# Tuning an antibody Fv against a bacterial cupin

The target was a cupin type-2 domain-containing protein from Gammaproteobacteria: MFNYTLYENLLEEIEIPRVGITSRPLYQGDKVRAVIFGFAENEEMTEHTASSPAIVQVLEGECIFTFDQEPRTMTPGSWAIMDAKMPHSIQATKPLKFLLHLLKDNQ

The starting binder was an antibody Fv: VH: QVQLVQSGAEVKKPGSSVKVSCKASGYIFIHSEYSWVRQAPGQGLEYLGYIFLLIFDTNYNEKFKGRVTITADKSTSTAYMELSSLRSEDTAVYYCARRHYLGRKKKPEQVWGQGTMVTVSS VL: DVVMTQSPLSLPVTLGQPASISCRSSQSLQFYSGYSSLNWFQQRPGQSPRRLIYKASERASGVPDRFSGSGSGTDFTLKISRVEAEDVGVYYCMQSRALPYTFGQGTKLEIK

Folding the sequences together gives this model.
């Protein structure tokens, strides 16, 4: 028996808060975890790491995403993958909807 | 004032489990990473793992072979560490530590709980 | 696991004099940008640990400037320019480059 999970429009799965950052789990599998984020304008998630390789992409808005001290502007359609434990930070420069996949393996 | 208040000391028998709580105040709970570290009497520090709710990331030190479970309850702003199949060598003070991530803050702060003594004896 | 080795393990120091603690990792702690994920903690007698240094050389908030960290890659040093009575305790390095994070054995600093 197999299953699937479908979100027909990811933009509808989170509302950007008036202040701060919010997140919502979309999928929690043994190989992949998906999380969607809403950042109010100018909110920042300061430098941190994830235990797994991660795919990040912007769904709506704009941010400066810093990969190991290299700042990059990300806009809708921007996509990146980074190694586990790579330091990164995110600063929303516009109200932001942002998707994260954690690629869990042998955990 | 940012504080982490841990649950009180516990005495446990070998083979049982302990669950230590760490209640946070002062800042938004999900914007912080909660780490657990232990210290056996007269010994150094040993890392157990962490939970970071905002990105739904947890990690455990494999030394404990699945005996450690780290969880959190957003409604009570409380992080938990559960250690199962206790052995005498698990006797230690267990600390929680919080690394706070604030939007627009310049430097992340790190705060430690007061520690919880867990004694495992027959 | 990354092994962290501190020296000395016991450090008696005369009040007002400098102190230096060495930490070596079994693997490089350096990221592509050149900084190293090396932390220094202080544990005063009867207290919880407190972070002094992160990224090998950055002082944490509220840490006096007499504390400084240096080094990169595998070799790191914590220095106290003039030891004060309140500096008594155990100092630990910790790497946060690879999971699980690991600590050195600790260096006990005492006033002689």
């Amino acid at each position: 028996m197999f299953n699937y999970t479908l979100y027909e429009n990811l933009l509808e799965e989170i509302e950007i808060p008036r202040v701060g950052i919010t997140s919502r789990p979309l999928y929690q599998g043994d190989k992949v975890r998906a999380v969607i984020f809403g950042f109010a304008e100018n909110e920042e998630m300061t430098e941190h790491t994830a235990s797994s390789p991660a795919i990040v992409q912007v769904l709506e808005g704009e941010c400066i995403f810093t990969f190991d001290q290299e700042p990059r502007t990300m806009t809708p359609g921007s996509w990146a993958i980074m190694d586990a434990k790579m330091p990164h930070s995110i600063q929303a420069t516009k109200p932001l909807k942002f998707l994260l996949h954690l690629l869990k393996d042998n955990q | 004032q940012v504080q982490l208040v841990q649950s009180g000391a516990e005495v446990k028998k070998p083979g049982s489990s302990v669950k230590v709580s760490c209640k946070a105040s002062g800042y938004i709970f999900i914007h912080s990473e909660y780490s657990w570290v232990r210290q056996a009497p007269g010994q150094g520090l040993e890392y157990l793992g962490y939970i970071f709710l905002l990105i739904f990331d947890t990690n455990y030190n494999e030394k404990f072979k699945g005996r450690v479970t780290i969880t959190a309850d957003k409604s009570t702003s409380t992080a938990y560490m559960e250690l199962s199949s206790l052995r005498s060598e698990d006797t230690a003070v267990y600390y929680c530590a919080r690394r706070h991530y604030l939007g627009r803050k310049k430097k992340p702060e790190q705060v430690w709980g007061q520690g919880t003594m867990v004694t495992v004896s027959s | 696991d990354v092994v962290m080795t501190q020296s000395p393990l016991s450090l008696p120091v005369t009040l007002g004099q400098p102190a230096s603690i060495s930490c070596r990792s079994s693997q490089s702690l350096q990221f592509y940008s050149g900084y190293s994920s090396l932390n220094w903690f202080q544990q005063r007698p009867g207290q919880s640990p407190r972070r002094l240094i992160y990224k090998a050389s950055e002082r944490a908030s509220g840490v006096p400037d007499r504390f400084s960290g240096s080094g990169s890659g595998t070799d790191f040093t914590l220095k106290i320019s003039r030891v004060e009575a309140e500096d008594v305790g155990v100092y630990y390095c910790m790497q946060s480059r690879a999971l699980p994070y690991t600590f050195g054995q600790g260096t006990k600093l005492e006033i002689k």

The site spanned several target strands and their adjoining loops. In CDR-H2, heavy F52, L54, I55 and F56 covered a largely hydrophobic patch that included target I21, P25, V35, F37 and M45, while heavy D57 hydrogen-bonded to target S51. CDR-H3 lay along target E44 to H48, and the light chain met a more polar surface around target E47, D68, Q69 and K85.

Nothing was measured in a lab: every structure and outcome here came from computational prediction. Numbering runs sequentially along each chain, without an antibody scheme, and binder residues are marked heavy or light. Each mutant was built on, and compared with, the best design so far, called the baseline.

## 1. Heavy T58E

The model said heavy T58E greatly strengthened the interface. The threonine, in CDR-H2, had only grazed target S51 and K104, whereas the glutamate formed a salt bridge with target R33. Its extra reach and negative charge probably explained the gain, although a hydrogen bond also appeared between light Y32 and target D83. This mutant became the baseline.

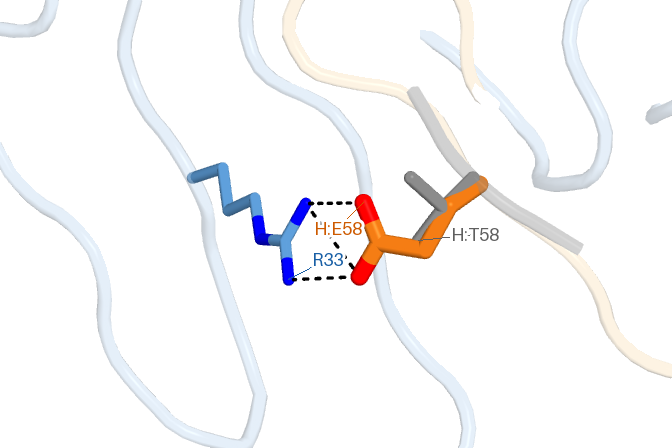
Heavy T58E beside target R33, with the old side chain in gray, the new one in orange and the target in blue. Here and below, any dashes link polar atoms that lie close in one sampled model; the text follows the consensus of the predictions, so the two can differ.

## 2. Heavy H31F/D57F and light Y32M

When heavy H31F/D57F and light Y32M were modeled, the complex was severely destabilized, and the baseline stayed. The mutant could not be placed reliably, so only the old contacts offered clues. Heavy H31 had hydrogen-bonded to the backbone of target I21, and light Y32 to target D83. Heavy D57 had held target S51 through hydrogen bonds and target K104 through a salt bridge. Nonpolar side chains could not supply those bonds, but which loss mattered most was unclear.

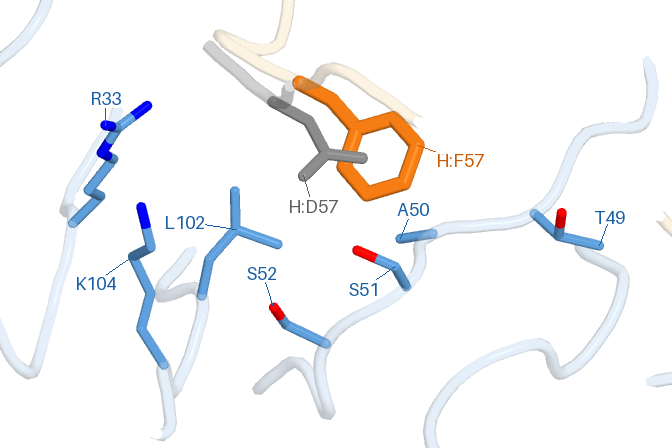
Heavy D57F among target residues including A50, S51 and K104.

## 3. Heavy F56W/R104A and light K55V

By the model's reckoning, the mutant with heavy F56W/R104A and light K55V was a weaker binder than the baseline. The tryptophan kept the phenylalanine's contacts with target P25, R33 and V35 and extended to Y27 and Q28. However, heavy A104 gave up the arginine's packing against target E44 and Q91, and light V55 lost the CDR-L2 salt bridge to target E47. These losses may have outweighed anything the larger ring offered. None of the mutations was kept.

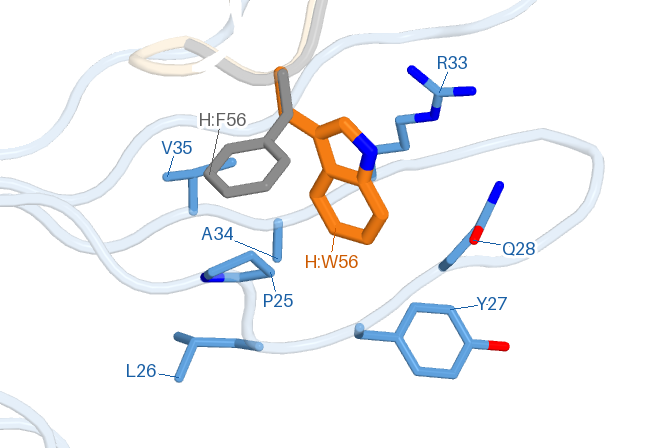
Heavy F56W with target P25 to Q28 and R33 to V35.

## 4. Heavy Y101K and light Y32I/Y35T

Under heavy Y101K and light Y32I/Y35T, the predicted interface became weaker. In CDR-H3, heavy Y101 had rested against target E47 and H48; the lysine still met H48 and hydrogen-bonded to T46 and the E47 backbone. In CDR-L1, light I32 lost touch with target D83 and M86, while light T35 traded target E47 and P87 for hydrogen bonds to D68 and Q69. The new polar contacts apparently did not make up for removing the tyrosines together, and the baseline stood.

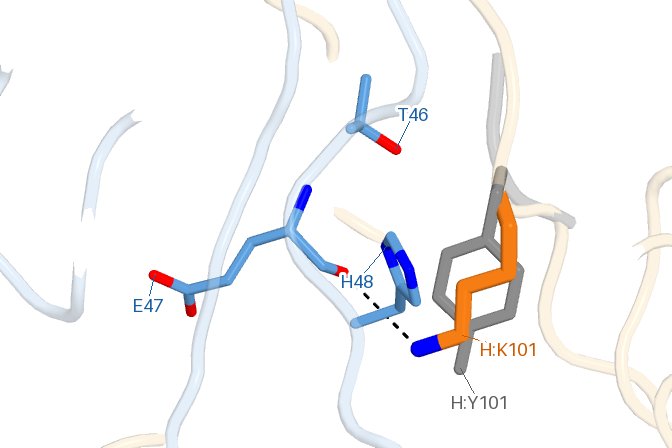
Heavy Y101K alongside target T46, E47 and H48.

## 5. Heavy F52M and light F31P/Y101F

Swapping in heavy F52M and light F31P/Y101F left the Fv a much weaker predicted binder. Heavy M52 kept target H48 but lost M45. Light F31 had lain across target K85, M86 and P87, whereas the proline sat by D68 and Q69, and neighboring light Y32 lost its hold on target D83 and M86. Light F101 lacked the hydroxyl for a hydrogen bond to target K85. Reduced aromatic packing, a shifted CDR-L1 or the missing bond could each have contributed, and the mutant was dropped.

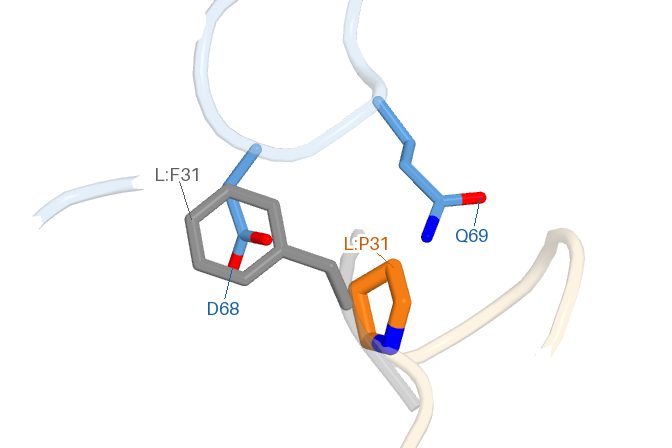
Light F31P near target D68 and Q69, with the old binder laid onto the new pose.

## 6. Heavy L102V

The model indicated that heavy L102V strengthened the interface. The CDR-H3 leucine had merely brushed target E44 and T46, but the valine settled against target I21. Nearby, heavy R104 gained packing and a hydrogen bond to the backbone of target N42. The shorter, beta-branched side chain plausibly fitted the edge of the hydrophobic patch better and helped seat the loop. The mutation joined heavy T58E in the baseline.

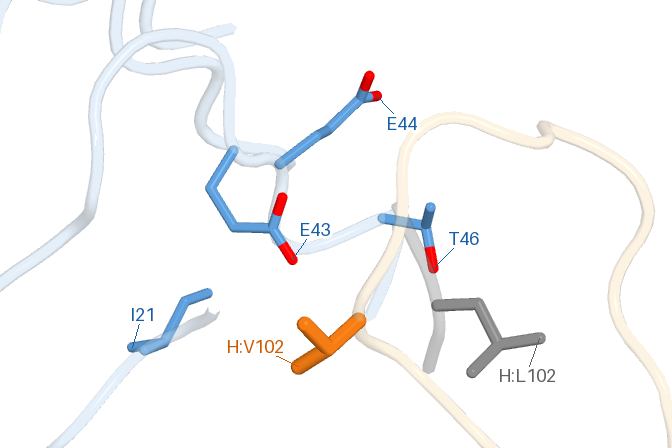
Heavy L102V with target I21, E43, E44 and T46.

## 7. Light Y32P

When light Y32P was modeled, the stability of the complex was essentially unaffected. The tyrosine had hydrogen-bonded to target D83, leaned on M86 and bonded to D68 through its own backbone. The proline only skimmed target D68, and light Y35 also lost its hydrogen bond to target E47. Those contacts may have been worth little, or proline's rigidity may have offset their loss. The baseline was retained.

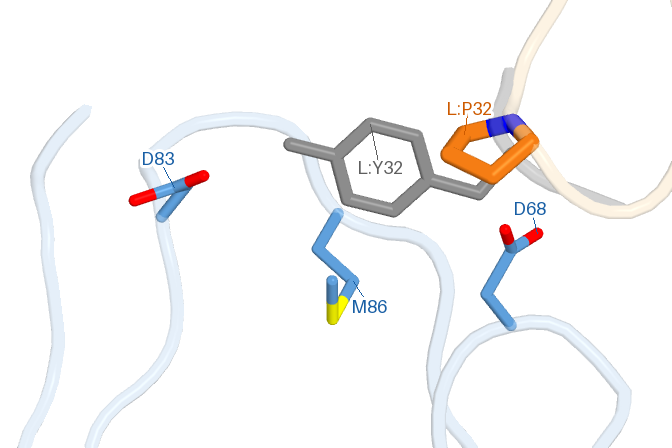
Light Y32P beside target D68, D83 and M86.

## 8. Heavy R99E and light Y32P/S37Y

By the model's estimate, the mutant with heavy R99E and light Y32P/S37Y bound about as well as the baseline. Heavy position 99 made no lasting target contact with either charge, and light P32 again shed the tyrosine's contacts. Light Y37 reached where serine had not, hydrogen-bonding to target E47 and packing against E47 and P87. Yet light Y35 lost its own bond to target E47 and its contact with P87, so one tyrosine seemed largely to replace another. The baseline did not change.

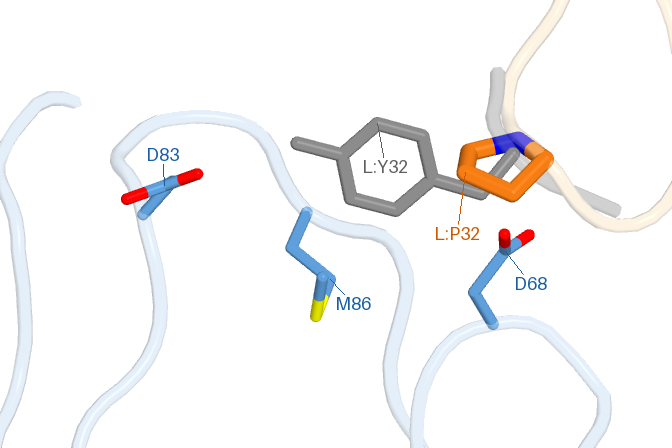
Light Y32P in the combined mutant, with target D68, D83 and M86.

## 9. Light S96D

Under light S96D, the predicted interface became neither clearly stronger nor weaker. The CDR-L3 serine had scarcely met target K85, while the aspartate hydrogen-bonded to it. An acid near a lysine looked sensible, but the bond came from the binder's backbone and no salt bridge appeared. Meanwhile heavy R104 lost its contacts with target N42, perhaps canceling any gain. The mutant was not adopted.

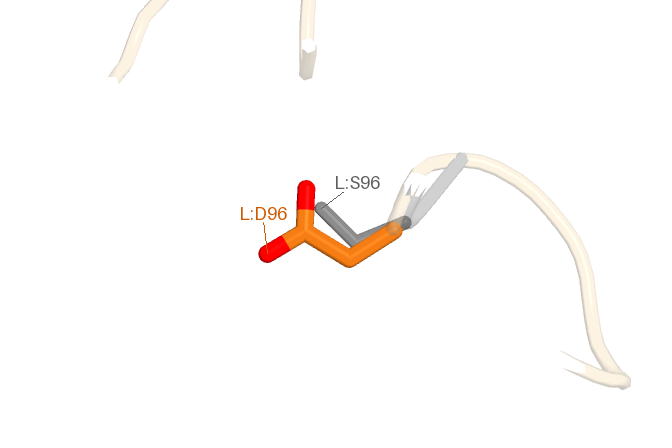
Light S96D, with no target residue close enough to be drawn.

## 10. Heavy L54I/E58R and light L99F

Introducing heavy L54I/E58R and light L99F made the Fv a far weaker predicted binder. Heavy I54 kept target I21, S23 and M45 but no longer reached F37. Heavy R58 lost the salt bridge to target R33, and light F99 lost the leucine's packing against target S51 and K85. Given the first mutant, the charge reversal was a likely contributor, though its effect could not be separated from the two changes in shape. The baseline held.

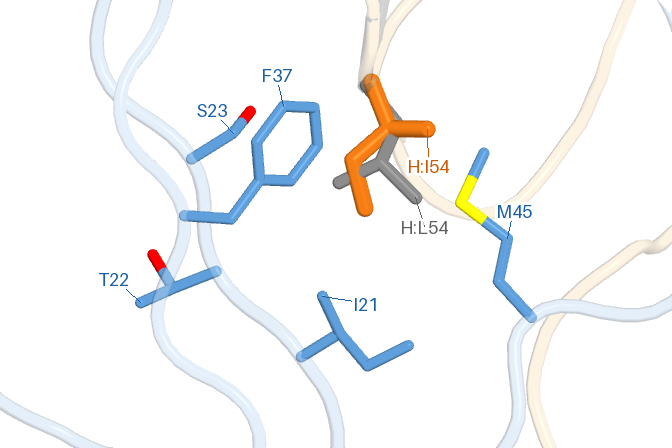
Heavy L54I among target I21, T22, S23, F37 and M45.

## 11. Light Y32P/S37Y/S96D

According to the model, light Y32P/S37Y/S96D strengthened the interface. Light Y37 again engaged target E47 and P87 as light Y35 gave up its hydrogen bond. The backbone of light D96 bonded to target K85, and light P32 hardly touched target D68.

Each mutation had already appeared in a mutant that only matched the baseline, and the contacts did not explain why this combination did better. The two light loops may have settled cooperatively, or the absence of heavy R99E may have mattered. All three mutations entered the baseline together.

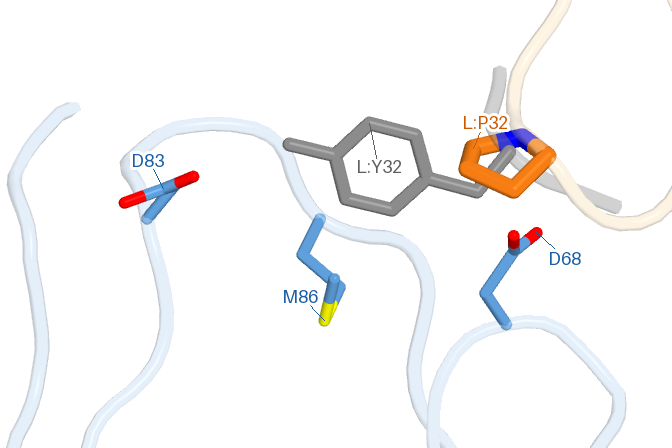
Light Y32P in the light-chain triple mutant, with target D68, D83 and M86.

## 12. Heavy D57W

When heavy D57W was modeled, the complex was strongly destabilized. The tryptophan spread over target R33, S52, L102 and K104 and still hydrogen-bonded to S51. It lost the aspartate's salt bridge to target K104 and its bond to the S51 backbone, while heavy F52 and N59 came away from target H48 and S51, respectively. This single mutation suggested that the position needed a compact acid more than added surface, consistent with the earlier mutant containing heavy D57F. The aspartate stayed.

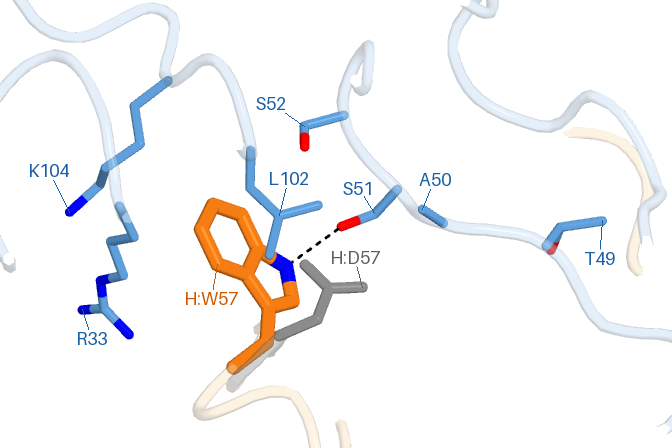
Heavy D57W among target residues including R33, S51, S52, L102 and K104.

## 13. Heavy F52I/Y101D/V102S

As the model reckoned it, the heavy F52I/Y101D/V102S mutant was a much weaker binder than the baseline. Heavy I52 lost the ring's contacts with target M45 and H48. Heavy D101 kept neither the tyrosine's packing against target E47 and H48 nor its backbone bonds to T46, and heavy S102 let go of target I21. Stripping out nonpolar surface while placing an acid near target E47 probably loosened both heavy loops. The mutant was discarded.

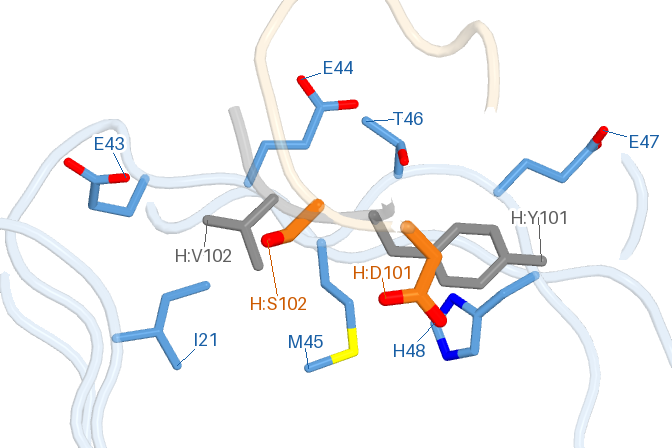
Heavy Y101D/V102S with target I21 and E43 to H48.

## 14. Heavy V102N/R104Q and light R97D

Under heavy V102N/R104Q and light R97D, the predicted interface became much weaker. Heavy N102 exchanged packing against target I21 for a hydrogen bond to the E44 backbone, and heavy Q104 lost the bond to the backbone of target N42. Light position 97 only skirted target K85 before and after. Besides the lost contacts, removing two arginines and adding an aspartate may have suited this acid-rich site poorly. The baseline remained.

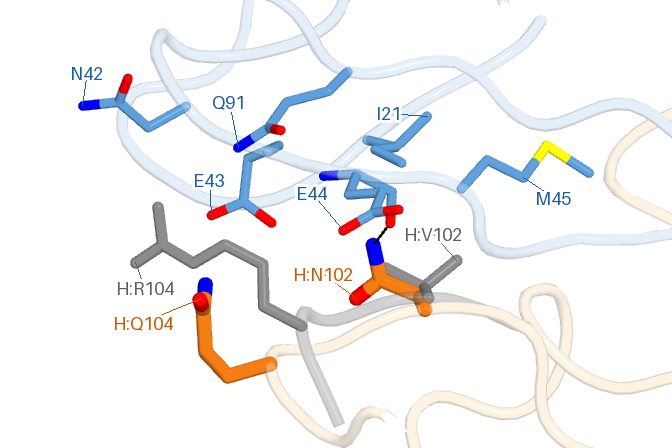
Heavy V102N/R104Q with target I21, N42 to M45, and Q91.

## The best design

The best design carried heavy T58E/L102V and light Y32P/S37Y/S96D, and was predicted to bind far better than the start: VH: QVQLVQSGAEVKKPGSSVKVSCKASGYIFIHSEYSWVRQAPGQGLEYLGYIFLLIFDENYNEKFKGRVTITADKSTSTAYMELSSLRSEDTAVYYCARRHYVGRKKKPEQVWGQGTMVTVSS VL: DVVMTQSPLSLPVTLGQPASISCRSSQSLQFPSGYSYLNWFQQRPGQSPRRLIYKASERASGVPDRFSGSGSGTDFTLKISRVEAEDVGVYYCMQDRALPYTFGQGTKLEIK

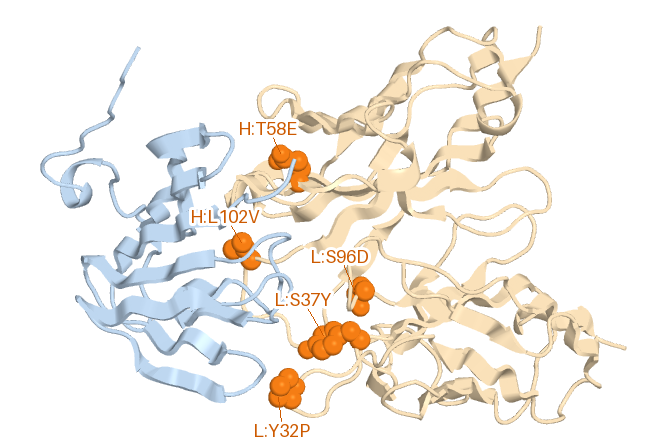
The final complex, with the target in pale blue, the binder in pale orange and side chains that differ from the start as orange spheres.

## What this target wants

The predictions favored a CDR-H2 that paired hydrophobic packing with acids. Heavy F52, L54, I55 and F56 covered the patch around target V35, F37 and M45, while heavy D57 and E58 met target K104 and R33. Single mutations supported both acids, as well as a compact valine at heavy 102 against target I21.

The remaining preferences rested on combined mutations and were less certain. They included heavy Y101 against target H48, heavy R104 near target N42, light Y37 and K55 at target E47, and light F31, D96, L99 and Y101 around target K85. Light position 32 tolerated proline.

The changes to avoid, by these predictions, were a bulky aromatic at heavy 57 and, more tentatively, a positive charge at heavy 58, polar residues at heavy 102, and removal of the rings at heavy 52, heavy 101 and light 31. Extra contact area was a poor trade for a well-placed salt bridge.